Engineer: The surface this nanobody covers on ATP phosphoribosyltransferase, from Agaricomycetes, is made up mostly of two helices and their neighboring loops.

The target sequence is MMQRFKLVFFAPVSATQPVLQHLFTTFPQHVGRIGAYGGCAFVSRGTGQFTPQAGAQPAIGTVGVPERVEEDRVEVLVRGEVRRVLEELKKIHPYEEVAYDVYRLEEL

The starting nanobody is EVQLVESGGGLVQAGESLRLSCAASGSISRLSYMGWYRQPPGKQREGVAAILLGDYPRYAESVKGRFAISKANAKNTVYLQMNSLRPEDTAVYYCKVKDLLSFYWGQGTQVTVSS

This is the structural model for those sequences.
Amino acid sequence: MMQRFKLVFFAPVSATQPVLQHLFTTFPQHVGRIGAYGGCAFVSRGTGQFTPQAGAQPAIGTVGVPERVEEDRVEVLVRGEVRRVLEELKKIHPYEEVAYDVYRLEEL
Amino acid sequence: EVQLVESGGGLVQAGESLRLSCAASGSISRLSYMGWYRQPPGKQREGVAAILLGDYPRYAESVKGRFAISKANAKNTVYLQMNSLRPEDTAVYYCKVKDLLSFYWGQGTQVTVSS
């Protein structure tokens, strides 16, 4: 039985669907598959916040100035292959540093 | 490898306009980010405008309403239209792109806005 993970990542609103589509197409049996349903994800719109630090190359904003931006929090089930999924996420994602978390799920 | 060439900088009077261009060439796979940064005299480089994956422009607050970013996909070129220029817009302007995991920078083009 492949290990199940919840992948949570944050993306600028414009990138959400292109990123998801890339992951679903590249990993059709591992990402977003729930029974006979493919392409499964949950997307929450919210406000991300951060303060760029020295050495950062933020796409917008200024080092030392707090920023608040509209973005999506994306949740998607991943069955095995999570390291490969993360590699592809980083390749397609527009940001220098991609915010994500991976949660290992119980087998029930 | 990706190479970037900026053009369009120069000396202008306050209130005038300039249009910067950045042409990307070389081995390009998939650009997920194209944007412009500037480094004012004696200051750190700062982000000005970007087109993120999904073709949405984003702007620094200081340039909203005055600057417009656009791109020509067939030419792998990004543009920055800079209107209503002010002396504080004086800086070296750099383009930056992301191709897969790698970021690439242009050499920079000087924009000087006099009173």
């Amino acid at each position: 039985m492949m290990q199940r993970f919840k992948l949570v990542f944050f993306a600028p609103v414009s990138a959400t669907q292109p990123v998801l589509q890339h992951l679903f197409t590249t990993f059709p049996q591992h990402v977003g598959r729930i029974g006979a349903y493919g392409g499964c994800a949950f997307v929450s719109r919210g406000t991300g916040q951060f303060t760029p630090q020295a050495g950062a190359q933020p796409a917008i904003g200024t080092v030392g100035v707090p920023e608040r931006v509209e973005e999506d929090r994306v949740e998607v089930l991943v069955r095995g292959e999570v390291r490969r999924v993360l590699e592809e996420l980083k390749k397609i994602h527009p940001y220098e540093e991609v915010a994500y978390d991976v949660y290992r799920l119980e087998e029930l | 490898e990706v190479q970037l060439v900026e053009s369009g900088g120069g000396l202008v009077q306050a209130g005038e306009s300039l249009r910067l261009s950045c042409a990307a060439s070389g081995s390009i796979s998939r650009l997920s980010y194209m944007g412009w940064y500037r480094q004012p005299p004696g200051k750190q480089r700062e982000g000005v405008a970007a087109i993120l994956l999904g073709d949405y422009p984003r702007y620094a607050e200081s340039v909203k309403g005055r600057f417009a970013i656009s791109k020509a996909n067939a030419k792998n070129t990004v543009y920055l239209q800079m209107n209503s220029l002010r002396p504080e817009d004086t800086a070296v302007y750099y383009c930056k792109v992301k191709d897969l995991l790698s970021f690439y920078w242009g050499q920079g083009t000087q924009v000087t806005v006099s009173s």

Numbering runs sequentially along each chain rather than following an antibody scheme. How do the two meet?

Analyst: Every structure and effect here is a model's prediction, with no binding measurements behind it. The binder's CDR2 lies against target Pro12, Ser14, Ala15 and Pro18, and reaches Ile60. CDR1 touches target Ile92, Pro94 and Ala59, while CDR3 covers Lys90, Lys91, His93 and Glu96. In the binder's framework, Tyr37 hydrogen-bonds to the backbone of target Gln57 and Pro58. Each mutant is built on and compared with the incumbent, the best design so far.

Engineer: What does Leu100Gly do in CDR3?

Analyst: It is predicted to strengthen binding. The leucine rests against target Lys91, whereas glycine only grazes Lys90 and Lys91. Reduced contact does not explain a gain, although glycine may let the loop settle more easily. This mutant becomes the incumbent.

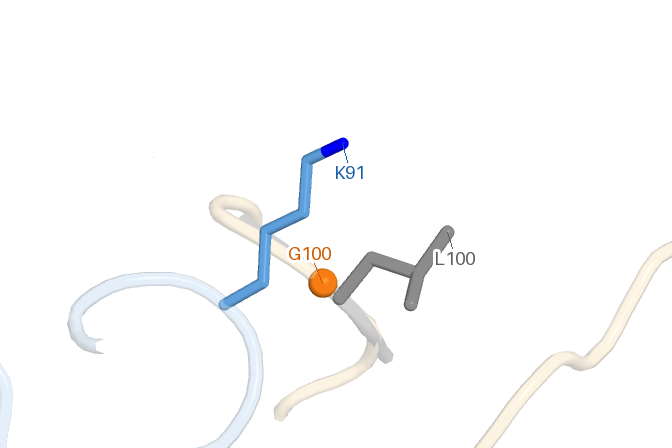
Leu100Gly beside target Lys91, with the old side chain in gray, the new one in orange and target residues in blue. Throughout, dashed lines are the polar contacts of just the one model drawn; a bond that most other predictions lack is treated as absent in the text.

Engineer: And Leu52Pro, in CDR2?

Analyst: Predicted affinity is far lower. Leu52 makes nonpolar contact with target Pro12 and Pro94, and with proline the model finds no reliable docking. Proline has less reach and constrains the backbone, which may distort CDR2. Leucine stays.

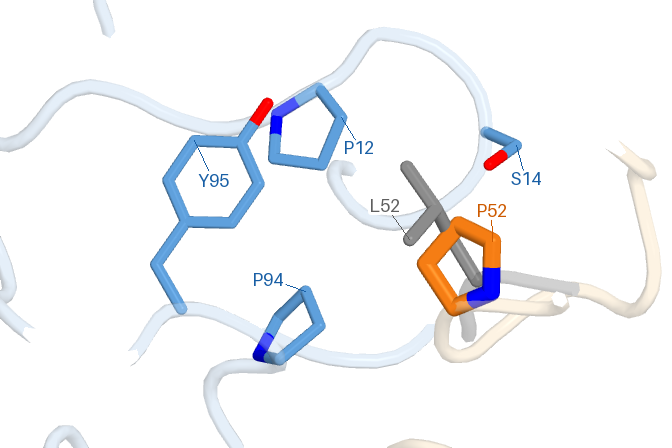
Leu52Pro with target Pro12, Ser14, Pro94 and Tyr95.

Engineer: How does Arg58Ile + Lys96Trp + Lys98Glu fare?

Analyst: It is predicted to weaken binding sharply, and the complex becomes uncertain. In the incumbent, Arg58 touches target Ile60 and hydrogen-bonds to Tyr95. Binder Lys96 bonds to the backbone of target Gln57, and binder Lys98 to that of Lys90, Lys91 and His93. Backbone carbonyls suit lysine's positive, hydrogen-donating tip, so glutamate is a plausible mismatch, but the three substitutions cannot be separated. None is kept.

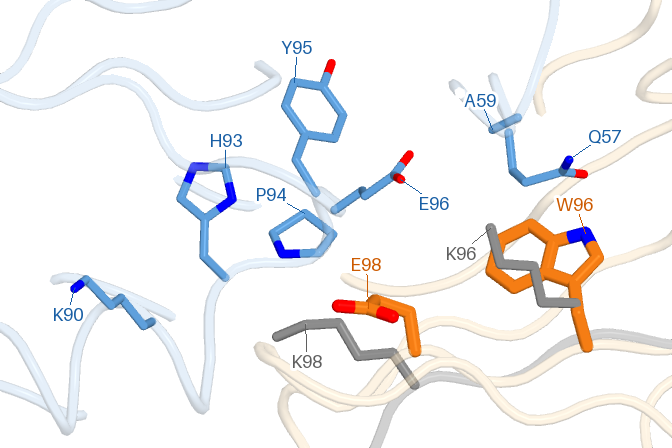
Lys98Glu and Lys96Trp laid onto the earlier design's pose, near target Gln57, Lys90, His93 and Pro94.

Engineer: What about Ser32His + Leu53Glu + Gly100Arg?

Analyst: Predicted affinity falls a long way, with no dependable binding mode. Ser32 in CDR1 hydrogen-bonds to the backbone of target His93, and Leu53 in CDR2 nestles among target Ala15, Pro18, Ile92 and Pro94. Histidine may crowd the first site, glutamate would put charge in a nonpolar patch, and arginine would face the target's lysines. Any of these could contribute, and the incumbent stands.

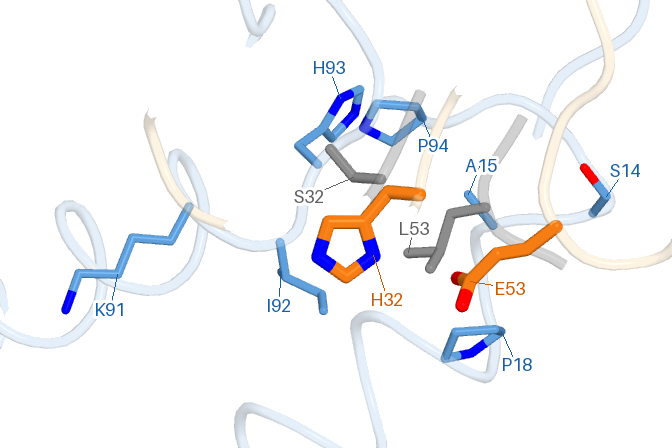
Leu53Glu and Ser32His with target Ala15, Pro18, Ile92, His93 and Pro94.

Engineer: What happens with Tyr33Gly in CDR1?

Analyst: That is predicted to weaken binding greatly. Tyrosine covers target Ala59 and Pro94, while glycine makes no consistent contact. Binder Tyr37 also loses its hold on target Pro58, and binder Leu53 its backbone bond to Ala15. Bulk here seems to help seat the wider interface, so the substitution is dropped.

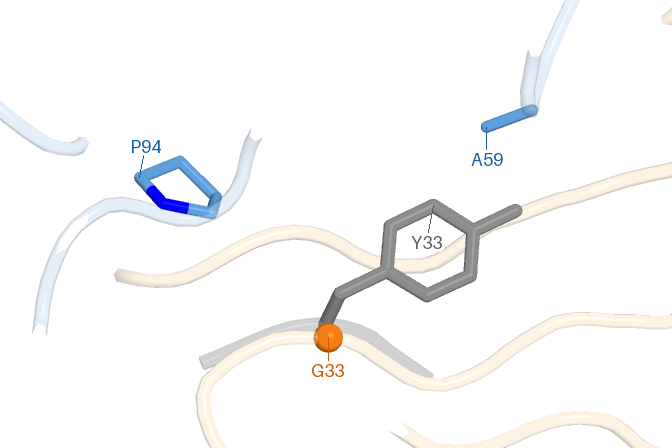
Tyr33Gly with target Ala59 and Pro94.

Engineer: And Arg58Met alone, in CDR2?

Analyst: Predicted affinity is about the same. Methionine preserves the contact with target Ile60 but gives up the hydrogen bond to Tyr95. In this background, a long side chain lying against Ile60 appears to be enough. With no gain, arginine remains.

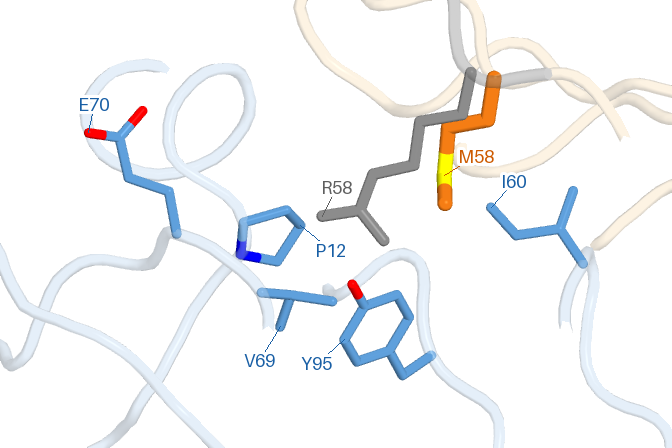
Arg58Met with target Ile60, Val69, Glu70 and Tyr95.

Engineer: How about Tyr33Leu + Gly100Gln + Phe103Glu?

Analyst: The combination is predicted to weaken binding severely, leaving the nanobody's placement unresolved. Phe103 in CDR3 lies against target Tyr95 and Glu96, so glutamate there would trade an aromatic surface for possible charge repulsion. Leucine might also fit target Ala59 and Pro94 less well than tyrosine. No single cause is isolated, and all three are discarded.

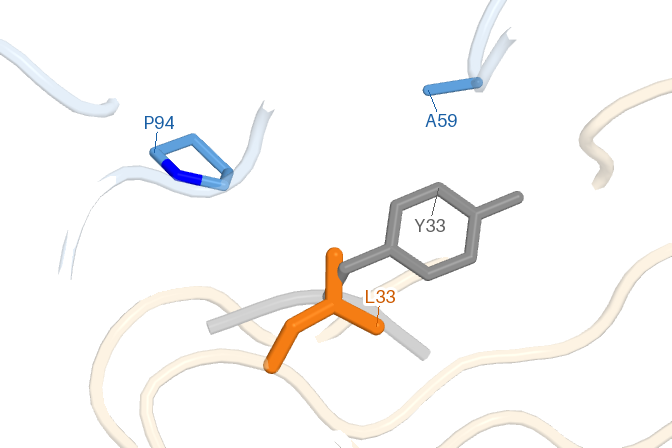
Tyr33Leu with target Ala59 and Pro94.

Engineer: What does Gly54Leu do in CDR2?

Analyst: Predicted affinity is much lower, and no convincing complex emerges. Gly54 only brushes target Ser14 and Pro18. There may be no room for a side chain, or the turn may need a backbone shape that glycine adopts easily. Glycine is retained.

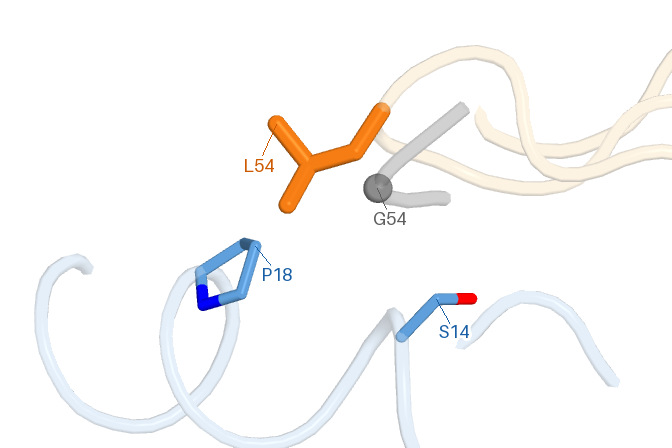
Gly54Leu with target Ser14 and Pro18.

Engineer: And Leu52Ser + Arg58Lys?

Analyst: This pair is predicted to weaken binding. Ser52 hydrogen-bonds to target Ser14 and still meets Pro94, but leaves Pro12. Lys58 merely skims target Ile60 and Glu70, without the bond to Tyr95. Binder Ser32 gains contact with target Ile92, yet binder Leu53 loses its backbone bonds to Ser14 and Ala15, and Tyr37 its bond to Gln57. The gains apparently fail to offset the losses, so the incumbent holds.

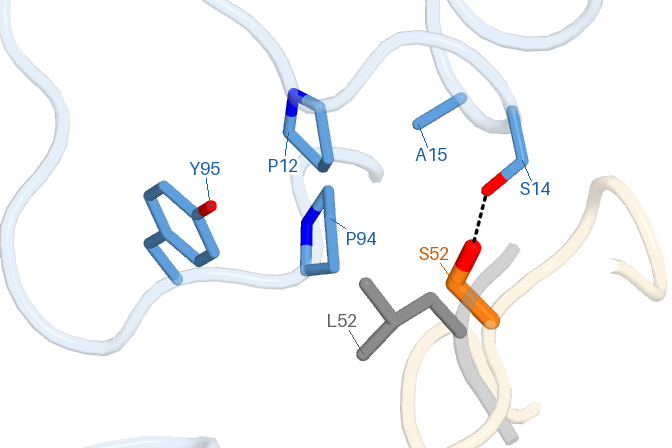
Leu52Ser with target Pro12, Ser14, Ala15 and Pro94.

Engineer: What comes of Leu52Phe + Tyr56Glu, both in CDR2?

Analyst: Predicted affinity is higher. Phenylalanine keeps target Pro12 and Pro94 and extends to Ala59 and Tyr95. Where tyrosine simply leans on target Ser14, Glu56 hydrogen-bonds to that serine and to the backbone of Val13 and Ser14. Those residues begin a helix, where free backbone NH groups typically welcome a carboxylate. Binder Arg58 also reaches target Val69. This comparison cannot divide the credit, and both substitutions enter the incumbent.

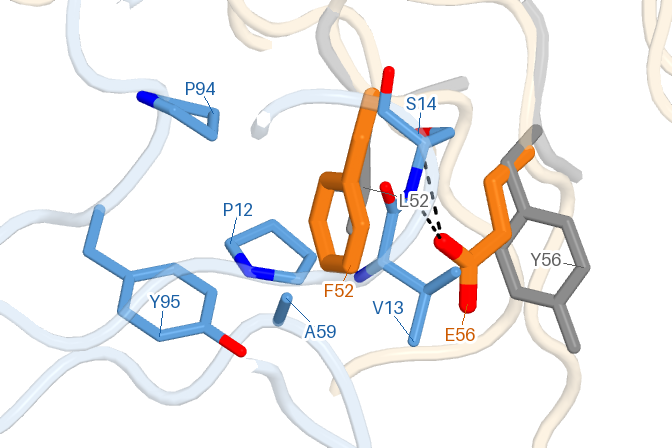
Leu52Phe and Tyr56Glu with target Pro12, Val13, Ser14, Ala59, Pro94 and Tyr95.

Engineer: How does Ser29Thr + Tyr33Met + Pro57Glu compare?

Analyst: It is predicted to strengthen binding. Met33 covers target Ala59 and Pro94, as tyrosine does, while binder positions 29 and 57 make no lasting target contact before or after. Binder Tyr37 gains contact with target Ala59, and Arg58 forms a bond to Tyr95 that the preceding incumbent lacks. Flexible methionine may let its neighbors settle, or the other substitutions may reshape the loops. All three are carried forward.

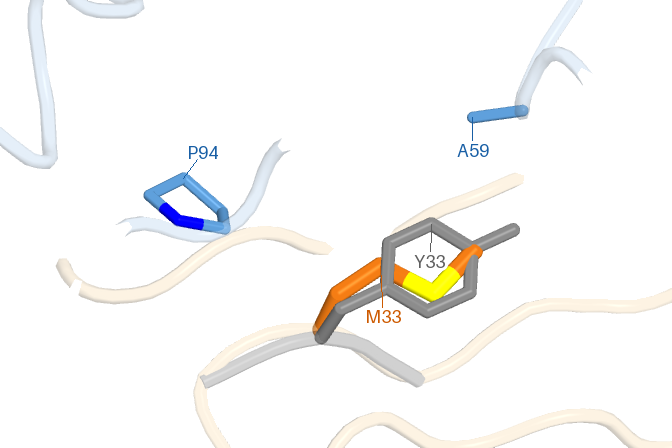
Tyr33Met with target Ala59 and Pro94.

Engineer: What about Lys98Tyr in CDR3?

Analyst: Predicted affinity drops steeply, and the model cannot settle on a docking. Lys98 lies along target Pro94 and bonds to the backbone of Lys90, Lys91 and His93. A helix ends there, exposing carbonyls that a rigid, neutral tyrosine probably cannot engage in the same way. Lysine stays.

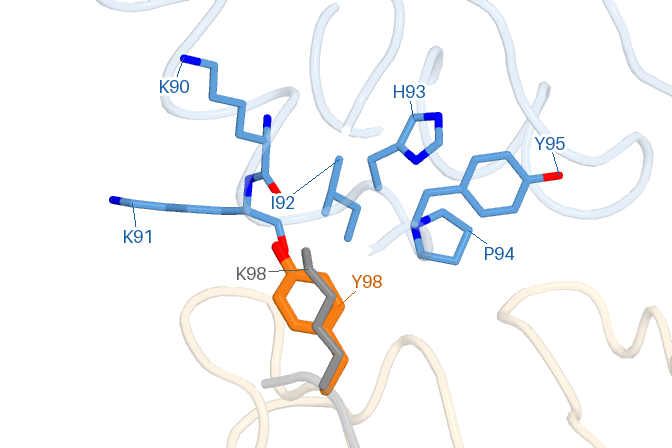
Lys98Tyr laid onto the earlier design's pose, near target Lys90, Lys91, His93 and Pro94.

Engineer: And Glu56Tyr, restoring the starting residue?

Analyst: It is predicted to weaken binding considerably. Tyrosine touches target Pro12 and Ser14 but loses the hydrogen bonds to Val13 and Ser14. Binder Phe52 also slips off target Pro12, Leu53 loses its backbone bond to Ala15, and Arg58 its bond to Tyr95. This single substitution shows that Glu56 matters in the incumbent, probably by anchoring CDR2, and it is kept.

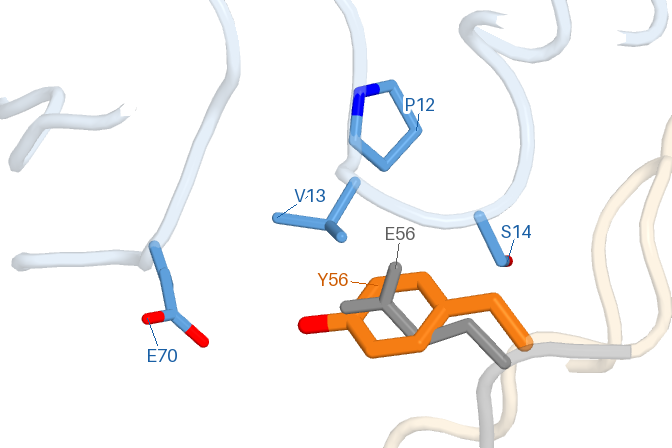
Glu56Tyr with target Pro12, Val13, Ser14 and Glu70.

Engineer: What does Ser32Trp do in CDR1?

Analyst: Predicted affinity is far lower, with no trustworthy arrangement of the two chains. Serine sits against target Pro94 and bonds to the His93 backbone. Tryptophan likely overfills that space, which would also fit the result for the mutant containing His32. Serine remains.

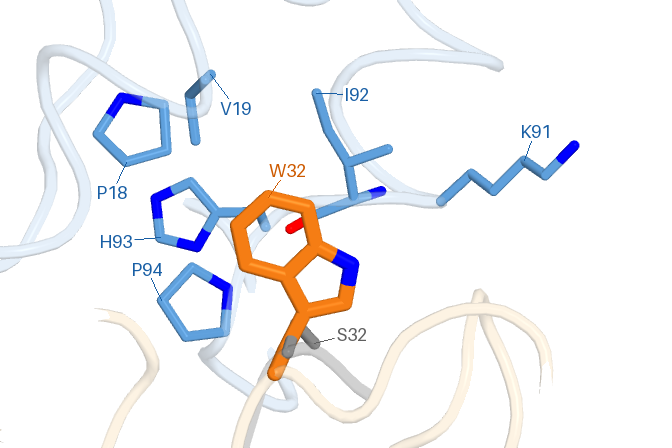
Ser32Trp with target Pro18, Ile92, His93 and Pro94.

Engineer: How does the reversion Gly100Leu fare?

Analyst: Predicted affinity is essentially unchanged. Leucine regains contact with target Lys91. In the binder's framework, Glu46 bonds to target Thr62 and Gly47 to the Gly61 backbone, without a net benefit. Glycine's earlier advantage thus seems to depend on the surrounding sequence. The incumbent keeps it.

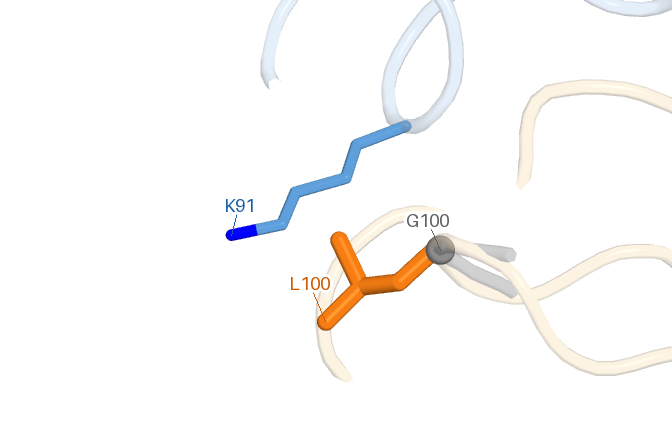
Gly100Leu beside target Lys91.

Engineer: And Tyr59Asn + Gly100Ser?

Analyst: The pair is predicted to leave binding much as it is. Old and new residues alike only skim the target, position 59 at Ile60 and position 100 at Lys90 and Lys91. Binder Gly47 gains a backbone bond to target Gly61, while Lys98 loses its bond to Lys91. Both substituted sites look peripheral, and neither change is adopted.

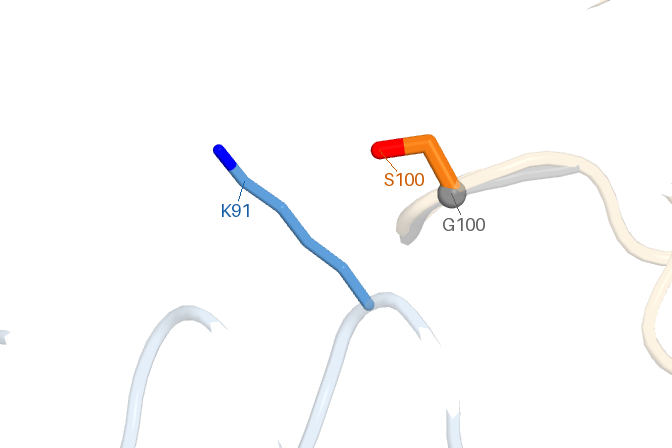
Gly100Ser beside target Lys91.

Engineer: What happens with Phe52Leu + Glu56Tyr?

Analyst: Together they are predicted to weaken binding substantially. Leu52 touches target Pro12, Ile60 and Pro94 but not Ala59 or Tyr95, and Tyr56 rests on Ser14 without hydrogen bonds. Binder Ser32 loses target Pro94, and Arg58 loses Val69 and Tyr95. Since Glu56Tyr alone already brings a large predicted loss, phenylalanine's own contribution remains uncertain. The incumbent stands.

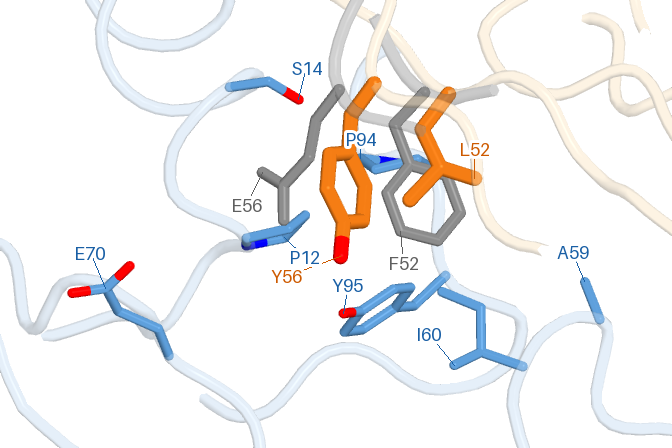
Phe52Leu and Glu56Tyr with target Pro12, Ser14, Ala59, Ile60, Pro94 and Tyr95.

Engineer: And Gly54Asp + Lys98Ser + Phe103Val?

Analyst: Predicted affinity is much lower, and the docking is unreliable. Aspartate adds a side chain near target Ser14 and Pro18, serine is probably too short to reach the carbonyls that Lys98 engages, and valine offers target Glu96 less surface than phenylalanine. The result agrees with the single substitutions at 54 and 98 but singles out no cause. None is kept.

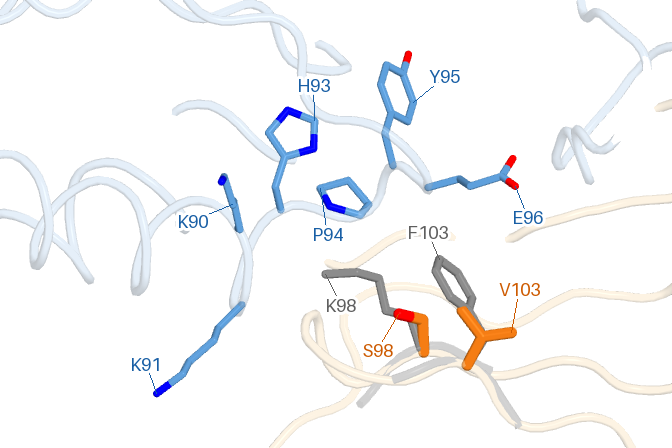
Lys98Ser and Phe103Val laid onto the earlier design's pose, near target Lys90, His93, Pro94 and Glu96.

Engineer: Which design comes out best overall?

Analyst: The one carrying Ser29Thr + Tyr33Met + Leu52Phe + Tyr56Glu + Pro57Glu + Leu100Gly. Its predicted affinity is far higher than the starting nanobody's, and its interface is modelled with confidence.

Its sequence is EVQLVESGGGLVQAGESLRLSCAASGSITRLSMMGWYRQPPGKQREGVAAIFLGDEERYAESVKGRFAISKANAKNTVYLQMNSLRPEDTAVYYCKVKDGLSFYWGQGTQVTVSS

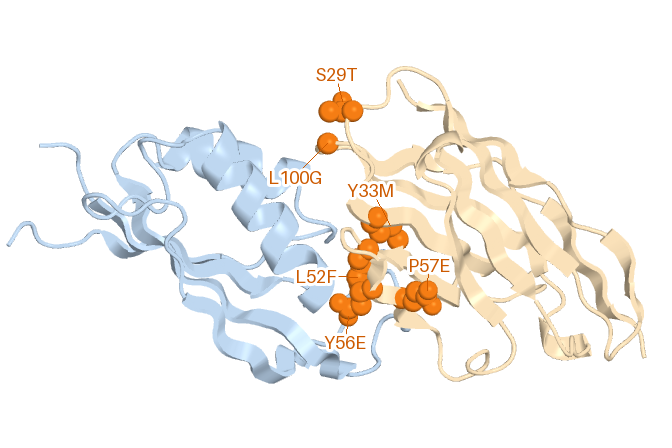
The whole final complex, with the target in pale blue, the binder in pale orange and side chains that differ from the start as orange spheres.

Engineer: So what does this target want from a binder?

Analyst: The predictions favor nonpolar cover around target Pro94, flanked by polar anchors at two helix ends. Binder Met33 and Phe52 cover Pro94 and Ala59, though neither is tested as a lone substitution, and Leu53 lies against Ala15, Pro18 and Ile92. The anchors are an acidic binder Glu56 at target Val13 and Ser14, and a long, basic binder Lys98 at the backbone of Lys90, Lys91 and His93.

Binder position 32 favors a small residue such as serine, and 54 favors glycine. Position 58 suits a long side chain against target Ile60, while 100 tolerates glycine, leucine or serine. Binder Tyr37 and Lys96 hold the target's Gln57 loop, and Phe103 meets Glu96. The predictions argue against bulk at binder positions 32 and 54, glycine at 33, proline at 52, and tyrosine in place of either anchor.